# A nanobody against a transglycosylase SLT domain protein

The surface this nanobody covers is a helical stretch and its flanking loops on a transglycosylase SLT domain-containing protein from Actinomycetes. It mixes small polar and hydrophobic side chains with exposed glutamate. All structures and binding outcomes here are computed predictions, not measurements.

Target sequence: MVALSNVRFSKHNDDVRSTQDALIAAGFSIPQGATGVFDDQTRAAYAAWQRKLGFTDKQADGFPGCASLTKLGHQAGFEVACRHPGAIATDVVRFVKNTNVPKSEATAQGFAVTACEMTGAPPTWVTGVKNRANLLTLMFRESSFNANAVNTADVNAEGPVQVDGARFNCSRGYAQVTAETFAENHQEGTSEHIYDPVANISAAINYIWRRYGDISRVQQANPNRPPHPY

Starting nanobody: QVQLVESGGGLVQPGGSLRLSCVASGFTLSSNTLNWFRQAPGKEREFVAGVIFRVNYAYYADSVKGRFTVSRDDAKNTVYLQMNSLKPEDTGVYYCKRFDYTLKEYLWGQGTQVTVSS

Predicted structure:
């Protein structure tokens, strides 16, 4: 069994290793071999696999999707789990704000490190001191490091008013995720509370993998680019 | 050279208390973040509590909030997890883990077993 959620760029695990083995067996080059780290060489090999399946440039981006990974698994003899294992129902999401969470970069950094531990993101996602796309830039732009931030001006916000006084799908918390995004990308082992710093950031990490493949493709996270909603 | 060592686990009855210790060797905790995790048999690892030393801020999973308290003794280079009102659901191996912002590496302890049972 190989879980799609484990085969994400920069992750290090046995499902990545199984995927690399399958790519090598299918004739695609990974010069360093099946290291278990989803690196640039693995991404290049995966893009070649996607092109063999008939995916075009934007679809053959080297980031695994359910269809391409399932076909690779059929060839290599493994089953694929495509559902995100931590996803929760939207009616399970809780909307109570935090108490006593300081609005500071140092506090946000500590929570982001923990969220990386929970999701399997490398710690380089937090440490953006080298002008690379990073979570601290994203959280600053989205919430000014306010774990209780909520955006009531979002034109896409719909649904009934919650206990925090905002519509169901308003963007909330450090990373300004909507309740739907939070539920769909919820990290197993974290709170069902959308404002919870670790749960909020973890859902955003999972969402970034799902939508962008890697944080380097998120303009909002890039300190060298102007702000842009992600 | 550098390590984290957990201790203080054991067998306790429901409603009881334990205090876990995480002792750092080879580095000073004061510029780092330290998190407590636990893992029950057959279950995924679960965040329990953490402390951000730079701002002296502690944070807790919802399941332990109000029952567990993180504290520290900088002279002993030690972090404590005080666990009160223990429940069978708190049973597991408890780990401390830190991220070193300078080395950009994680450091794990070996874990200490906590069993809450009649």
């Amino acid at each position: 069994m190989v879980a799609l959620s484990n085969v994400r760029f920069s992750k290090h695990n046995d499902d990545v290793r199984s995927t690399q083995d399958a790519l090598i067996a299918a004739g695609f080059s990974i010069p360093q071999g099946a290291t278990g780290v989803f690196d640039d060489q693995t991404r290049a090999a995966y893009a070649a696999w996607q092109r063999k399946l008939g995916f075009t440039d934007k679809q053959a981006d080297g980031f695994p999707g359910c269809a391409s990974l399932t076909k690779l698994g059929h060839q290599a003899g493994f089953e694929v789990a495509c559902r995100h294992p931590g996803a929760i129902a939207t009616d399970v999401v809780r909307f109570v704000k935090n108490t006593n969470v300081p609005k500071s970069e140092a506090t946000a950094q500590g929570f982001a490190v923990t969220a990386c531990e929970m999701t399997g993101a490398p710690p380089t996602w937090v440490t953006g001191v080298k002008n690379r796309a990073n979570l601290l830039t994203l959280m600053f732009r989205e919430s000014s490091f306010n774990a209780n931030a909520v955006n009531t001006a979002d034109v896409n916000a719909e649904g009934p008013v919650q206990v925090d006084g905002a519509r169901f799908n308003c963007s909330r918390g450090y990373a300004q995720v909507t309740a739907e995004t939070f539920a769909e990308n919820h990290q197993e082992g974290t709170s069902e509370h959308i404002y919870d710093p670790v749960a909020n950031i973890s859902a955003a990490i999972n969402y970034i993998w799902r939508r962008y493949g890697d944080i380097s493709r998120v303009q909002q996270a890039n300190p060298n680019r102007p702000p842009h909603p992600y | 050279q550098v390590q984290l060592v957990e201790s203080g686990g054991g067998l306790v009855q429901p409603g009881g208390s334990l205090r876990l210790s995480c002792v750092a060797s080879g580095f000073t905790l004061s510029s780092n973040t330290l998190n407590w995790f636990r893992q029950a048999p057959g279950k995924e690892r679960e965040f329990v509590a953490g402390v951000i030393f730079r701002v002296n801020y502690a944070y807790y999973a919802d399941s332990v909030k109000g029952r567990f308290t993180v504290s520290r003794d900088d002279a002993k280079n030690t972090v404590y997890l005080q666990m009160n009102s223990l429940k069978p659901e708190d049973t597991g191996v408890y780990y401390c883990k830190r991220f070193d912002y300078t080395l950009k590496e994680y450091l794990w302890g070996q874990g200490t077993q906590v069993t809450v049972s009649s």

Residues are numbered sequentially along each chain, not by an antibody scheme. Every swap is in the binder, and each candidate is compared with the baseline, the best design up to that point.

## 1. N35R+R54Y+K97M+Y106F

This candidate gives a predicted loss. In the baseline, binder N35 in CDR1 hydrogen-bonds to target T114 and E117, while R54 in CDR2 rests on target A106. In CDR3, K97 and Y106 both lie against target E117. The candidate has no reliable pose, so its contacts are unknown. Arginine may be too long for the site at 35, and methionine removes a positive charge beside the glutamate.

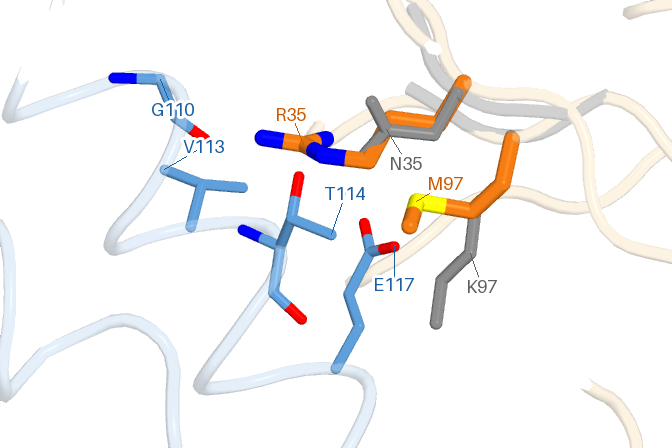
N35R and K97M overlaid on the baseline pose near target G110, V113, T114 and E117, with old side chains gray, new ones orange and target residues blue. Each close-up shows one of several predicted models, with close polar atoms joined by dashes; the text counts only contacts that most of the models share.

## 2. N35H+Y59T+K97W+Y106S

The result is a predicted loss, with no dependable pose. Binder Y59 in CDR2 normally covers target F111 and hydrogen-bonds to T114, and threonine is probably too short to do both. The other swaps alter three neighbors of target E117, putting rings at 35 and 97 and removing one at 106. No single swap can be blamed.

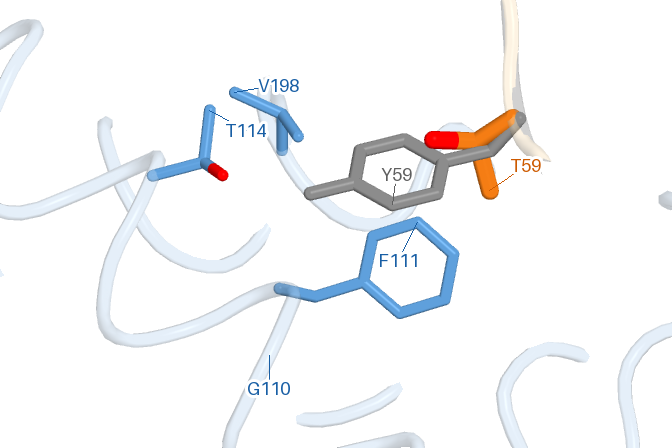
Y59T overlaid on the baseline pose beside target G110, F111, T114 and V198.

## 3. T33F+L103V

A predicted loss follows from this pair. Binder T33 in CDR1 only grazes target G110, and L103 in CDR3 makes no lasting contact. The candidate cannot be placed confidently, and such sparse starting contacts do not explain why.

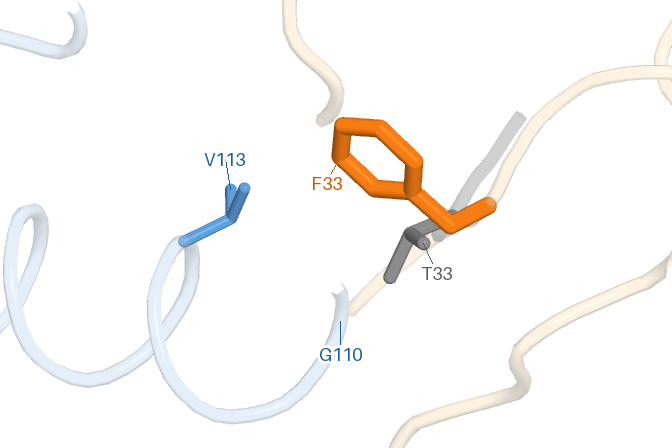
T33F overlaid on the baseline pose near target G110 and V113.

## 4. T33D+V55T+Y106M

These swaps produce a predicted loss and leave the pose uncertain. Binder T33 and V55 are marginal contacts, with V55 in CDR2 brushing target S104, A106 and T107. Y106 is more involved, lying on target E117 and P123. Losing its flat ring could matter, as could placing an acid near target G110, which has no side chain to pair with it.

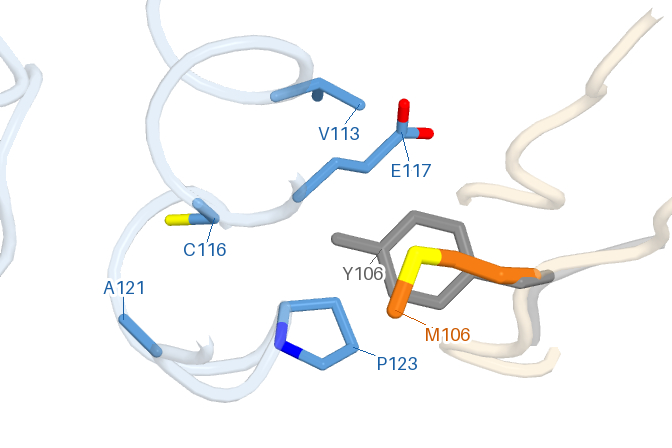
Y106M overlaid on the baseline pose among target V113, C116, E117, A121 and P123.

## 5. R54F+K104G+Y106F

The outcome is a large predicted gain, and this candidate becomes the baseline. Binder F106 keeps the tyrosine's contacts with target E117 and P123 and adds V113. Framework R45 also picks up a hydrogen bond to the backbone of target E117. F54 gives up the contact with target A106, while G104 in CDR3, like the lysine before it, only skims target P123 and T127.

The ring may settle better here without its hydroxyl, but removing two long, positive side chains could matter as much. Y106F also appears in candidate 1, so it is no guarantee of a gain.

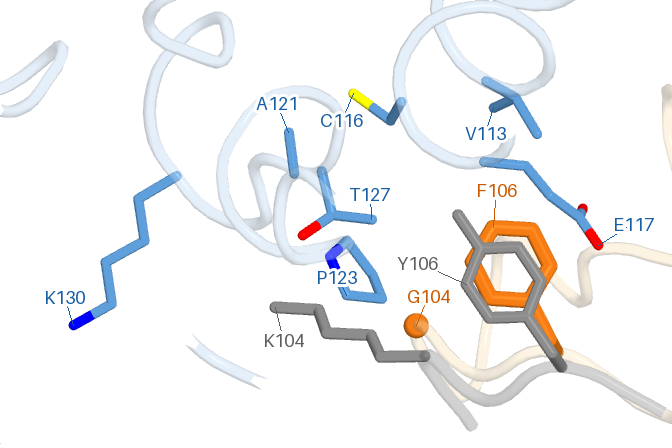
Y106F and K104G with target V113, C116, E117, A121, P123, T127 and K130.

## 6. V55G+Y59R+Y101E

This combination brings a large predicted loss. In the baseline, binder Y59 sits on target F111 and V198, Y101 in CDR3 leans on target Q109, and V55 is peripheral. No convincing pose survives. Exchanging both rings for charged groups is a plausible cause, especially at 59, where the partners are hydrophobic.

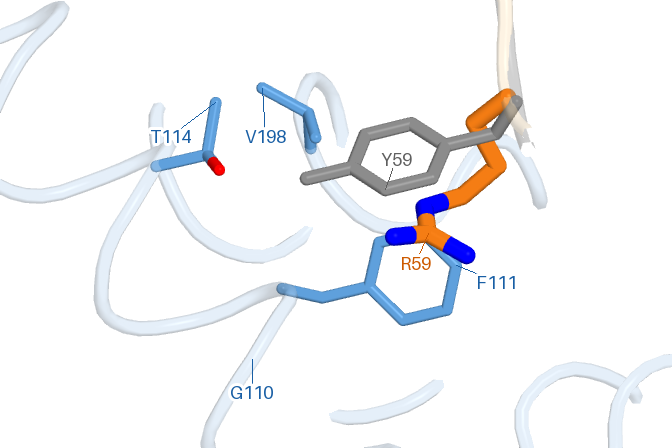
Y59R overlaid on the baseline pose beside target G110, F111, T114 and V198.

## 7. T33Y+Y57I+G104W

The predicted loss is large, and the binder's placement is unresolved. Binder Y57 in CDR2 spans target V101, P102 and F111, a patch that isoleucine may be too compact to cover. The other swaps put bulky rings where small residues lightly touch the target, at G110 and around P123 and T127. Either lost coverage or crowding could be responsible.

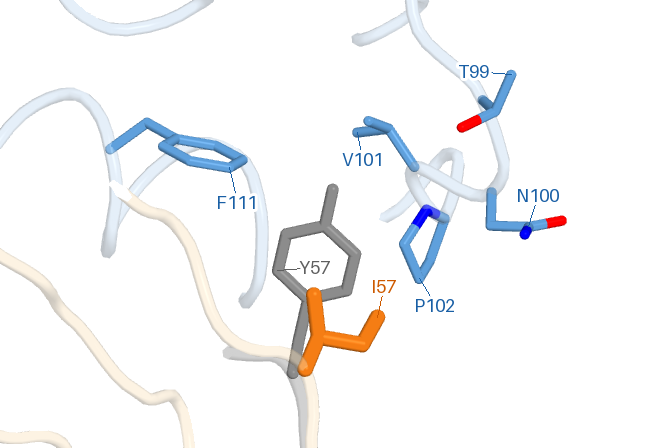
Y57I overlaid on the baseline pose near target T99, N100, V101, P102 and F111.

## 8. Y101E+F106W

Together these yield a large predicted loss. Binder E101 drops the tyrosine's contact with target Q109. W106 meets the same target residues as phenylalanine, V113, E117 and P123, and binder R45 gains a salt bridge to target E117. The acid or the larger ring may fit poorly, though the contacts do not account for so steep a decline. A new salt bridge does not ensure a better design.

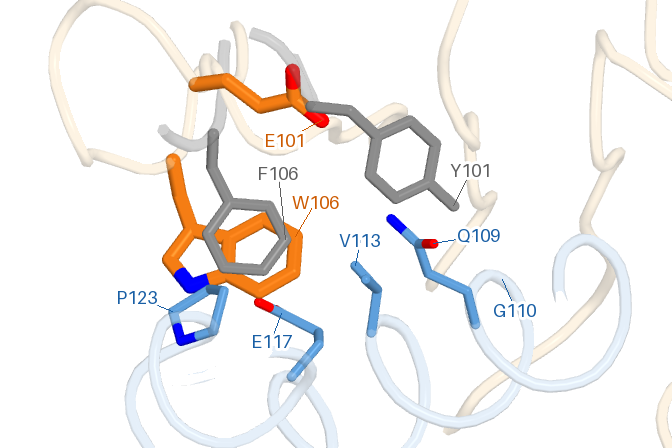
F106W and Y101E with target Q109, G110, V113, E117 and P123.

## 9. Y59K+K97E+Y101L+F106L

This candidate suffers a large predicted loss and lacks a credible pose. Binder K97 forms a salt bridge with target E117 in the baseline, so glutamate would be expected to turn attraction into repulsion. Three rings also disappear, from contacts with target F111 and V198, with Q109, and with V113, E117 and P123. The charge reversal is only one of several suspects.

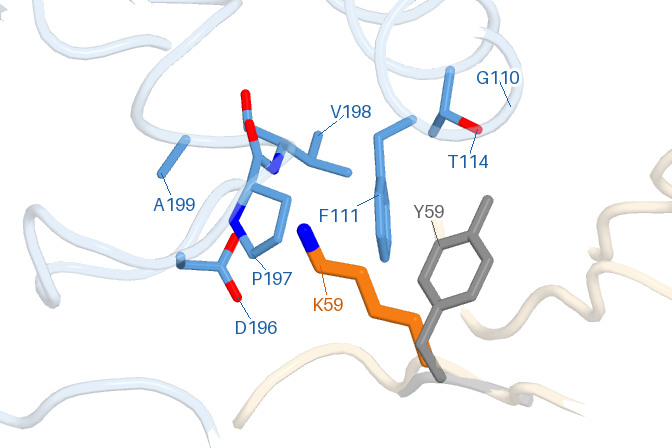
Y59K overlaid on the baseline pose near target G110, F111, T114, D196, P197, V198 and A199.

## 10. F99N+Y101L

A large predicted loss results. Binder F99 in CDR3 bridges target V113, P123 and T127, whereas asparagine retains only V113 and adds a hydrogen bond to E117. L101 keeps target Q109 and also reaches V113. Binder R45 loses its backbone hydrogen bond to target E117. The likeliest reading is that a small amide cannot replace the ring across this largely nonpolar patch, although the pair is not separated.

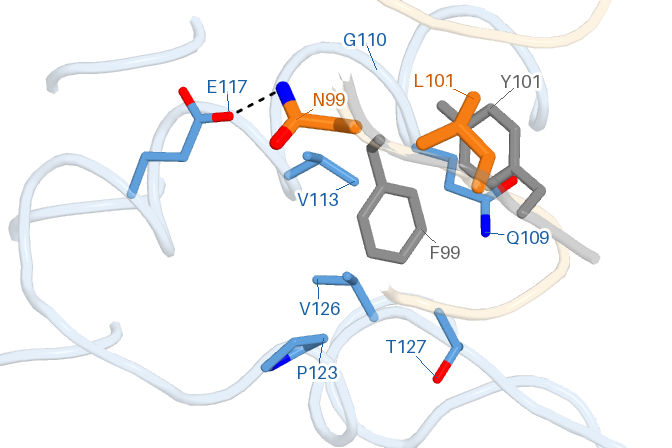
F99N and Y101L with target Q109, G110, V113, E117, P123, V126 and T127.

## 11. F54T+G104A

The pair earns a predicted gain and is carried into the baseline. Binder T54 brushes target A106, where phenylalanine has no stable contact. A104 grazes target P123, much as glycine does. These small changes in contact explain little. Threonine may suit an exposed position better, and alanine may steady CDR3.

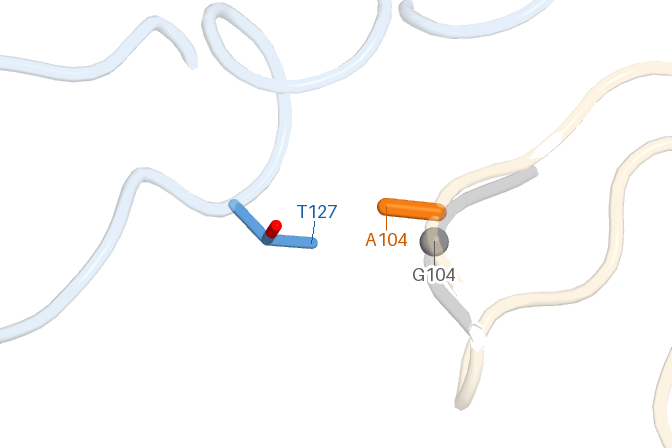
G104A beside target T127.

## 12. T33F+N56D+Y101P+F106Y

These four swaps deliver a predicted gain, setting a new baseline. Binder F33 lies against target Q109 and G110, where threonine only skims the glycine. A glycine leaves a helix surface open, which may give the ring room. D56 in CDR2 stays off the target, P101 only brushes target Q109 and T127, and the restored Y106 keeps just P123.

Elsewhere, binder Y59 gains a hydrogen bond to the backbone of target G110, and D62 settles against target S191. Binder N35, F37 and E44 lose packing with target T114, M118 and E188, respectively. Since T33F also features in the loss of candidate 3, its value probably depends on the surrounding sequence.

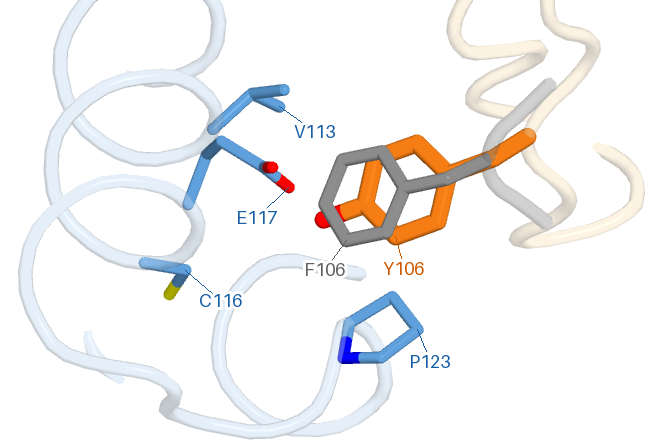
F106Y with target V113, C116, E117 and P123.

## 13. F33V+F99D+P101T+Y106L

Here the predicted loss is large, with no trustworthy pose. The binder sheds three rings: F33 from target Q109 and G110, F99 from V113, P123, V126 and T127, and Y106 from P123. P101T changes a light contact. Aspartate seems particularly ill-suited to the mostly hydrophobic site at 99, in line with the asparagine result, but the other swaps may contribute.

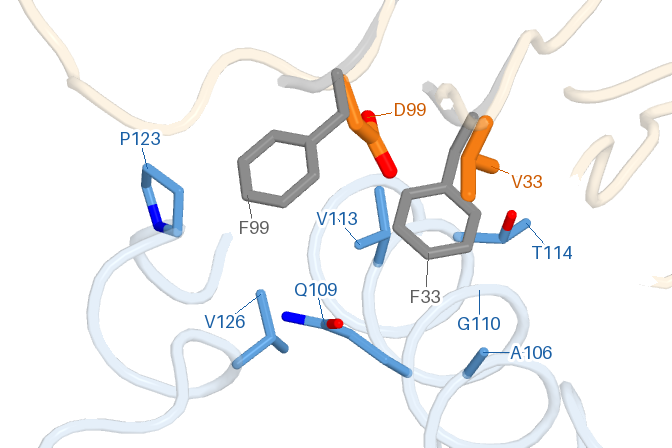
F99D and F33V overlaid on the baseline pose near target A106, Q109, G110, V113, T114, P123 and V126.

## 14. N32S+F33T

The pair gives a predicted loss. Binder position 32 in CDR1 has no persistent contact before or after. At 33, threonine gives up the ring's packing on target Q109 and G110 and merely grazes the glycine. Binder F99 gains target Q109, while D62 loses its hydrogen bond and packing with target S191. This supports a role for F33 in this background, though N32S could act through the loop's shape.

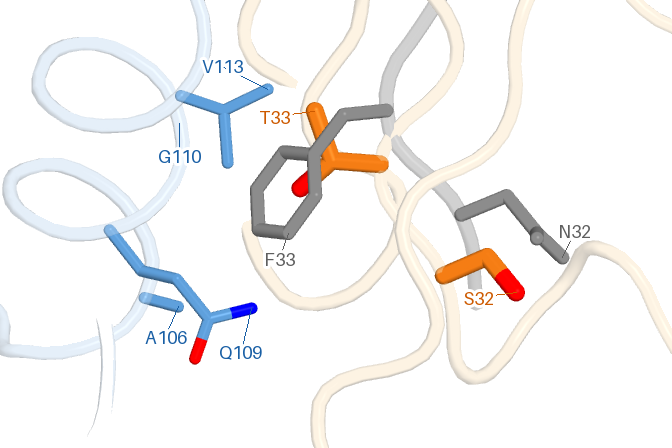
F33T and N32S with target A106, Q109, G110 and V113.

## The resulting design

Candidate 12 is the best overall, with a confidently modelled interface and a large predicted gain over the start. Its net changes are T33F+R54T+N56D+Y101P+K104A.

Final sequence: QVQLVESGGGLVQPGGSLRLSCVASGFTLSSNFLNWFRQAPGKEREFVAGVIFTVDYAYYADSVKGRFTVSRDDAKNTVYLQMNSLKPEDTGVYYCKRFDPTLAEYLWGQGTQVTVSS

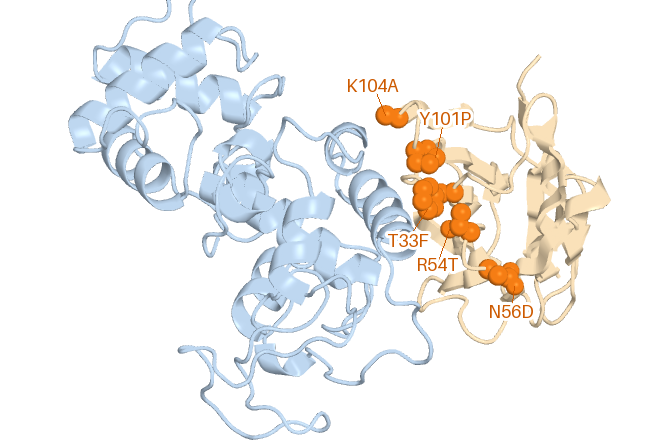
The final complex, with the target pale blue, the binder pale orange and side chains that differ from the start as orange spheres.

## What this target wants

The predictions favor aromatic coverage of the target helix and its neighboring patches. Binder Y57 covers target V101, P102 and F111. Y59 covers target F111 and V198 while hydrogen-bonding to T114 and the G110 backbone. F99 spans target V113, P123, V126 and T127, and either phenylalanine or tyrosine at 106 covers P123. F33 suits target Q109 and G110 in the final background. Binder F37, F47 and I52, never varied, add packing along the helix.

The favored designs also keep specific polar partners: binder N35 for target T114, positive K97 for target E117, and D62 for target S191. At the edges, they favor threonine at binder position 54 and a small residue at 104, and accept proline at 101.

The predictions argue against small polar or acidic residues at 99, removing the rings at 57, 59 or 106, enlarging 35, and losing the charge at 97. Every candidate changes several residues, so these preferences are inferences from combinations.